A lysine sits among the alanines and leucines of one helix in the target, a YfiR family protein from Comamonas, placing a positive charge in a largely nonpolar site. The binder is a helical miniprotein of 70 residues. All structures and binding outcomes here come from computation, and none has been measured.

Target sequence: MPAVRLMRQTATFLLCSSLCTLATMSAVQAAPSALAVKAALLFKLPRFVYLPYLEDNAPLTLCILDSNPFGQALQTLAQTPVDGRTVQLHMPHSTSDAQACNLAFLPDSTNARNTLPTRLQALAAYPMLTVSDIPGFAQAGGMVELADHPENQGKVQIVINQSAAASQGIRFNAQLLRLATLLP

Starting binder: MEEEYSEFEKRVIRIANRIDEENELSDNIAKDIAGDFLVAVKALGLFEELKGKSDEELKEIIKQVADYIQ

In the starting model, binder Asp32 and Asp36 on helix 2 form salt bridges with that lysine, target Lys44, while helix 4 runs past target Val37, Leu41 and the strand containing Ile158. Substitutions are made in the binder, and each round is compared with the baseline, the best design so far.

## Round 1: Leu46

L46F leaves predicted binding about the same. The helix 3 leucine rests against target Pro32, and phenylalanine also reaches Leu35. The added contact brings no clear benefit, so leucine stays.

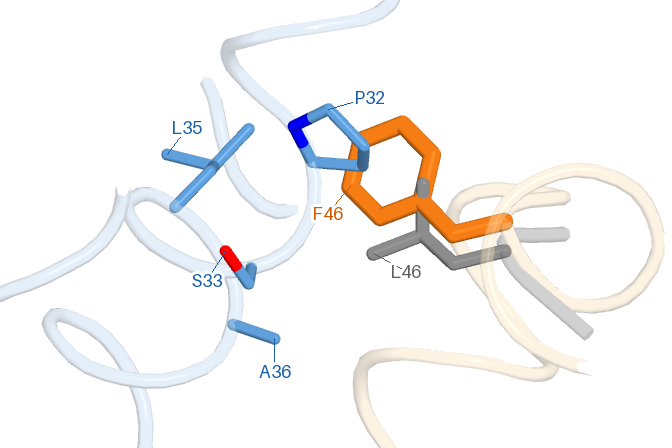
L46F beside target Pro32 and Leu35, with the old side chain gray, the new one orange and target residues blue. The close-ups each come from a single predicted structure, whose polar contacts are dashed; a bond that most other predictions lack is treated as absent in the text.

## Round 2: Glu60

E60D outperforms the baseline in silico and is carried forward. The helix 4 glutamate only grazes target Lys155, and the shorter aspartate has no lasting target contact. Binder Val39 picks up target Ala73, but that also happens in round 1, so the contacts leave the gain unexplained.

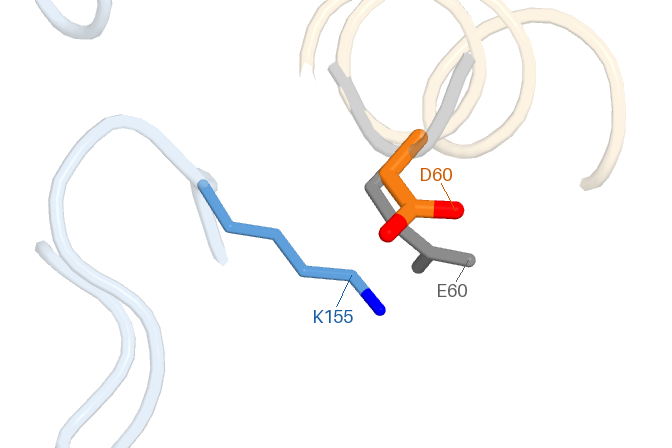
E60D near target Lys155.

## Round 3: Phe37

With F37D, predicted binding is much weaker, and the model cannot place the binder reliably. Phenylalanine on helix 2 covers target Ala36 and Val37. A carboxylate would probably lose water against these nonpolar residues and find no partner in return.

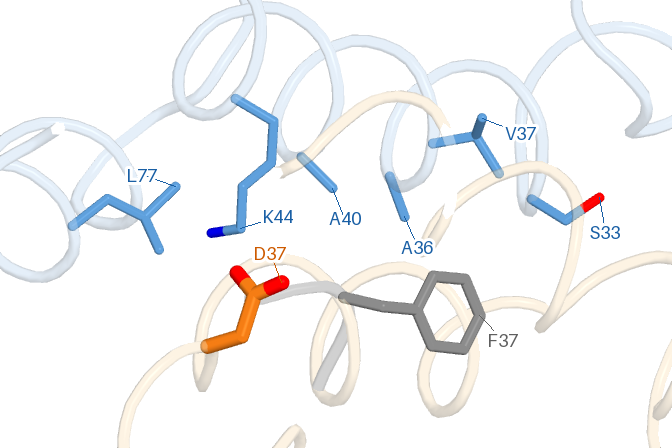
F37D laid onto the earlier design's pose, near target Ala36, Val37 and Ala40.

## Round 4: Tyr68

Y68Q underperforms badly in silico, leaving the binder's position uncertain. This helix 4 tyrosine hydrogen-bonds to the backbone of target Ile158 and lies against Ile158, Leu176 and Leu179. Glutamine can form hydrogen bonds but presumably cannot replace the ring's broad nonpolar face.

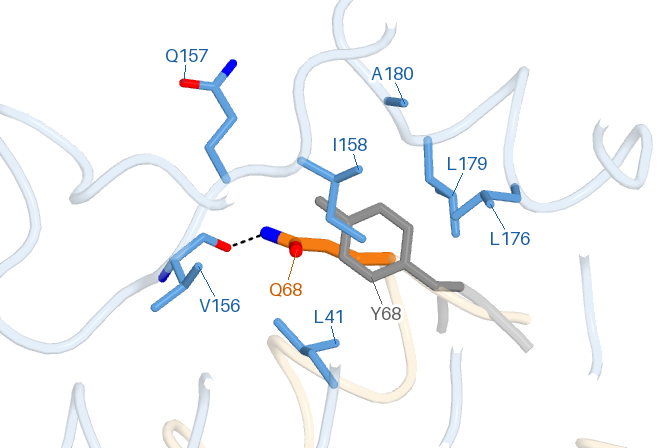
Y68Q among target Ile158, Leu176 and Leu179.

## Round 5: Phe37

F37I improves the modelled interface and joins the baseline. Where phenylalanine sits against target Ala36 and Val37, isoleucine only brushes Ala36 and Ala40. Lighter contact does not itself explain the gain, but together with round 3 it suggests that nonpolar character matters more here than a ring.

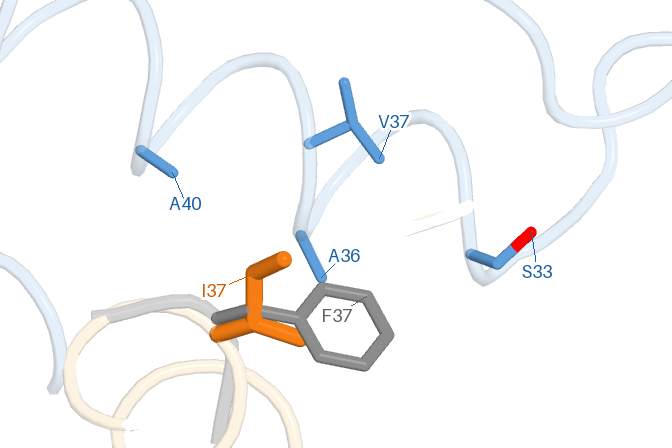
F37I beside target Ala36, Val37 and Ala40.

## Round 6: Gln64 and Gln70

Q64N/Q70S makes predicted binding stronger, and both substitutions are kept. On helix 4, Asn64 retains glutamine's contacts with target Val37 and Lys155 and its hydrogen bond to the Val156 backbone, but loses the bond to Gly154. At the binder's end, Ser70 forms a backbone hydrogen bond to target Gln175, which Gln70 hardly reaches. Binder Val65 also gains contact with target Val37. Neither substitution is tested alone, so the credit cannot be divided.

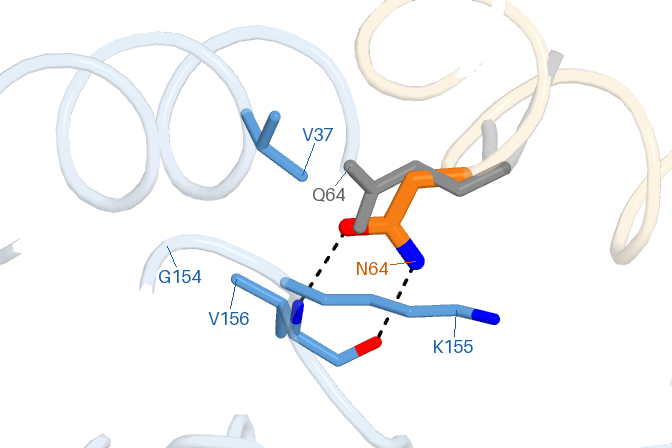
Q64N beside target Val37, Gly154, Lys155 and Val156.

## Round 7: Tyr68

Y68L causes the modelled interface to deteriorate sharply. Leucine touches target Leu41, Ile158 and Leu179, but loses Leu176 and the hydrogen bond to the Ile158 backbone. A nonpolar side chain alone appears insufficient in this pocket.

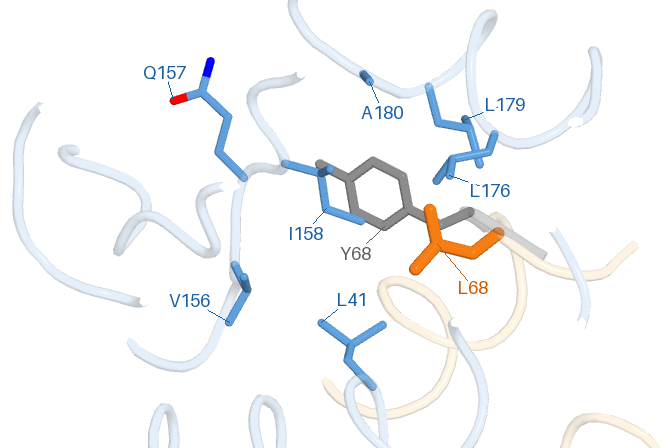
Y68L among target Leu41, Ile158, Leu176 and Leu179.

## Round 8: Ala43 and Ile61

A43L/I61P is expected to hurt binding severely, and no dependable arrangement of the complex emerges. In the baseline, binder Ala43 meets target Gln72 and Ala73, and binder Ile61 meets target Ser33. Proline may disrupt helix 4, or leucine may crowd its neighbours, but the effects cannot be separated.

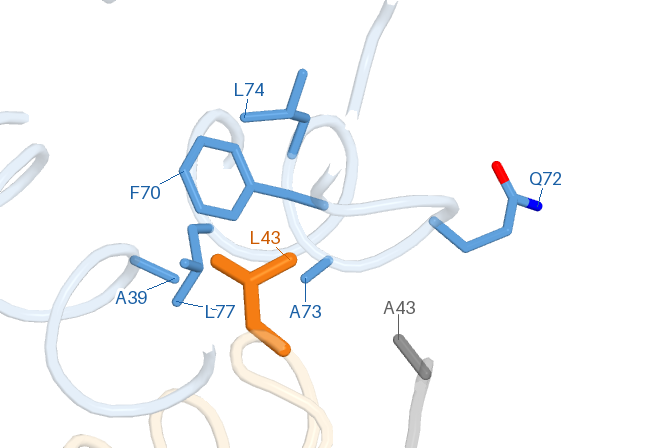
A43L laid onto the earlier design's pose, near target Phe70, Gln72 and Ala73.

## Round 9: Tyr68

Y68Q, now made on the updated baseline, again gives far weaker predicted binding. This time glutamine is seen hydrogen-bonding to the backbone of target Val156 and Ile158 and touching Gln157 and Ile158. Tyrosine's contacts with Leu176 and Leu179 are gone, and the polar bonds apparently cannot compensate.

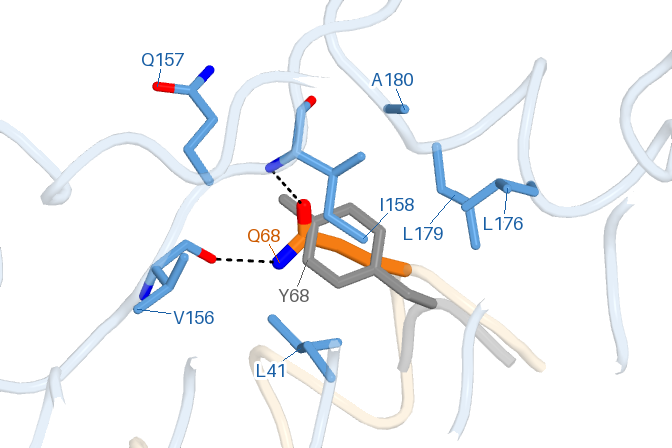
Y68Q beside target Val156, Gln157 and Ile158.

## Round 10: Val65

V65Y greatly underperforms in silico, and the model finds no convincing placement for the binder. The helix 4 valine nestles against the target helix at Val37 and Leu41. Tyrosine is probably too large for so close an approach.

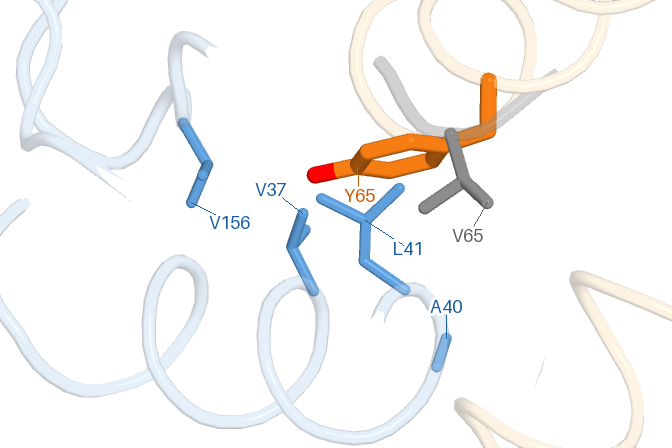
V65Y laid onto the earlier design's pose, near target Val37, Ala40 and Leu41.

## Round 11: Leu46

For L46Y, predicted binding is weaker. Tyrosine keeps leucine's contact with target Pro32, hydrogen-bonds to its backbone and reaches Ser33 and Ala36. Elsewhere, binder Val39 loses target Ala73, and binder Asn64 and Val65 lose target Val37. Since phenylalanine was tolerated on an earlier baseline, accommodating the hydroxyl may be what disturbs the wider fit.

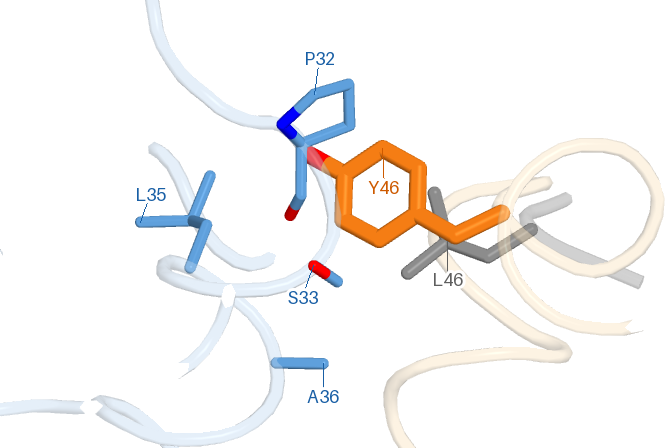
L46Y beside target Pro32, Ser33 and Ala36.

## Round 12: Glu49

E49H is expected to help binding and enters the baseline. Both side chains meet target Pro32 from helix 3, so the contacts offer no clear explanation. Histidine's flat, mostly uncharged ring may suit proline better than a carboxylate does.

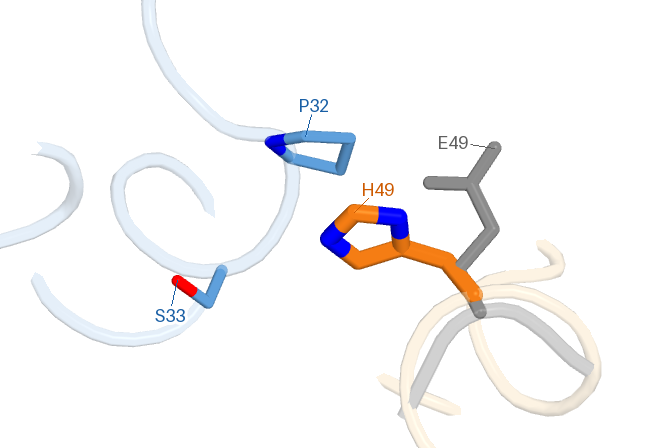
E49H beside target Pro32 and Ser33.

## Round 13: Ala43

After A43E, the modelled interface is about as good as before, and alanine is retained. Glutamate preserves the helix 2 contacts with target Gln72 and Ala73 and adds a hydrogen bond to Thr76. The position evidently has room for a longer polar side chain, though the bond may merely replace one to water.

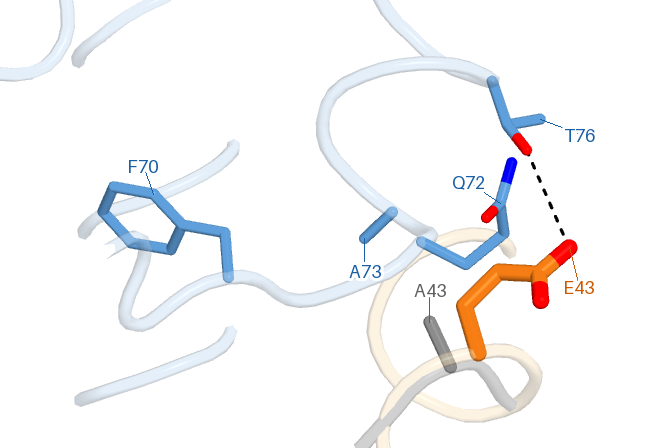
A43E beside target Gln72, Ala73 and Thr76.

## Round 14: Leu44

L44I makes predicted binding much weaker. Both isomers contact target Leu35 and Phe70, but with isoleucine, binder Asn64 loses target Val37 and binder Val65 loses target Ala40. Branching closer to the backbone may alter how helix 2 sits, with effects that spread to helix 4.

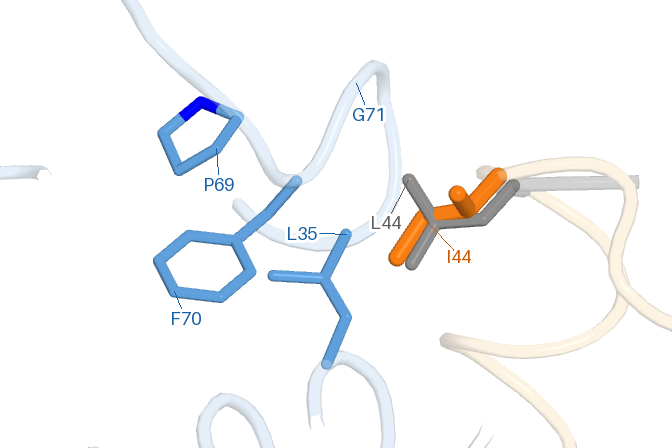
L44I beside target Leu35 and Phe70.

## Round 15: Tyr68

Under Y68V, the modelled interface deteriorates drastically and the binder's placement becomes uncertain. Valine cannot supply tyrosine's hydrogen bond to target Ile158 and is probably too short to reach Leu176 and Leu179. Taken with glutamine and leucine, it suggests that the pocket needs both a large nonpolar surface and a polar tip.

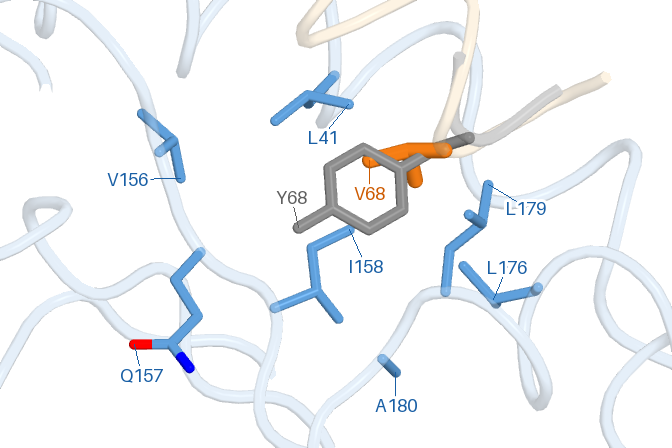
Y68V among target Ile158, Leu176 and Leu179.

## Round 16: Ile33

I33L is expected to hurt binding greatly. The helix 2 isoleucine only skims target Lys44, and leucine skims Ala40 as well, yet the binder shifts on the target. Binder Asp32 gains a salt bridge with target Arg47, while binder Val39 loses target Ala73 and binder Asn64 and Val65 lose target Val37. Isoleucine's shape may help hold the binder's helices in position.

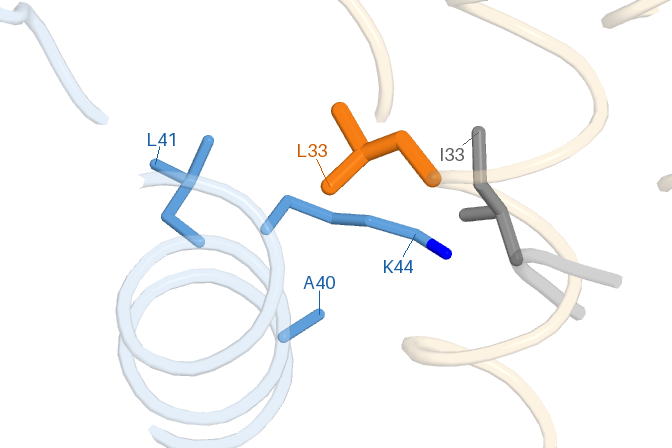
I33L near target Ala40, Leu41 and Lys44.

## What the target favors

The best design overall is the baseline from round 12, carrying F37I/E49H/E60D/Q64N/Q70S. Its interface is modelled with confidence, and its predicted binding is far stronger than that of the starting design.

Final binder: MEEEYSEFEKRVIRIANRIDEENELSDNIAKDIAGDILVAVKALGLFEHLKGKSDEELKDIIKNVADYIS

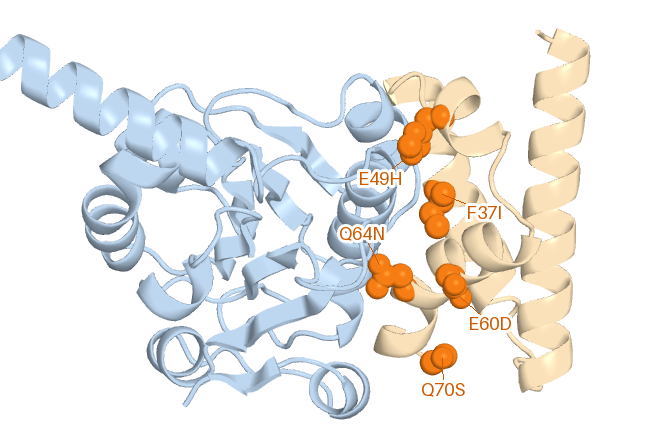
The final complex, with the target pale blue, the binder pale orange and side chains that differ from the start shown as orange spheres.

On binder helix 4, the predictions favor Tyr68, which spans target Ile158, Leu176 and Leu179 while bonding to the strand backbone, and a compact Val65 against target Val37, Ala40 and Leu41. Asn64 and Ser70, favored as a pair, hydrogen-bond to target Val156 and, in the final model, Arg178. The predictions also prefer Asp60, for unclear reasons.

On helix 2, they favor leucine at 44 against target Leu35 and Phe70, and isoleucine at 33 and 37. Binder Asp32 and Asp36 pair with target Lys44 in the final model, although neither is varied. On helix 3, His49 and a nonpolar residue at 46 suit target Pro32.

The predictions disfavor aspartate at 37, tyrosine at 46 or 65, smaller side chains at 68, isomer swaps at 33 or 44, and Leu43 combined with Pro61. An extra contact is not enough: the added hydrogen bonds at 43 and 46 bring no predicted gain.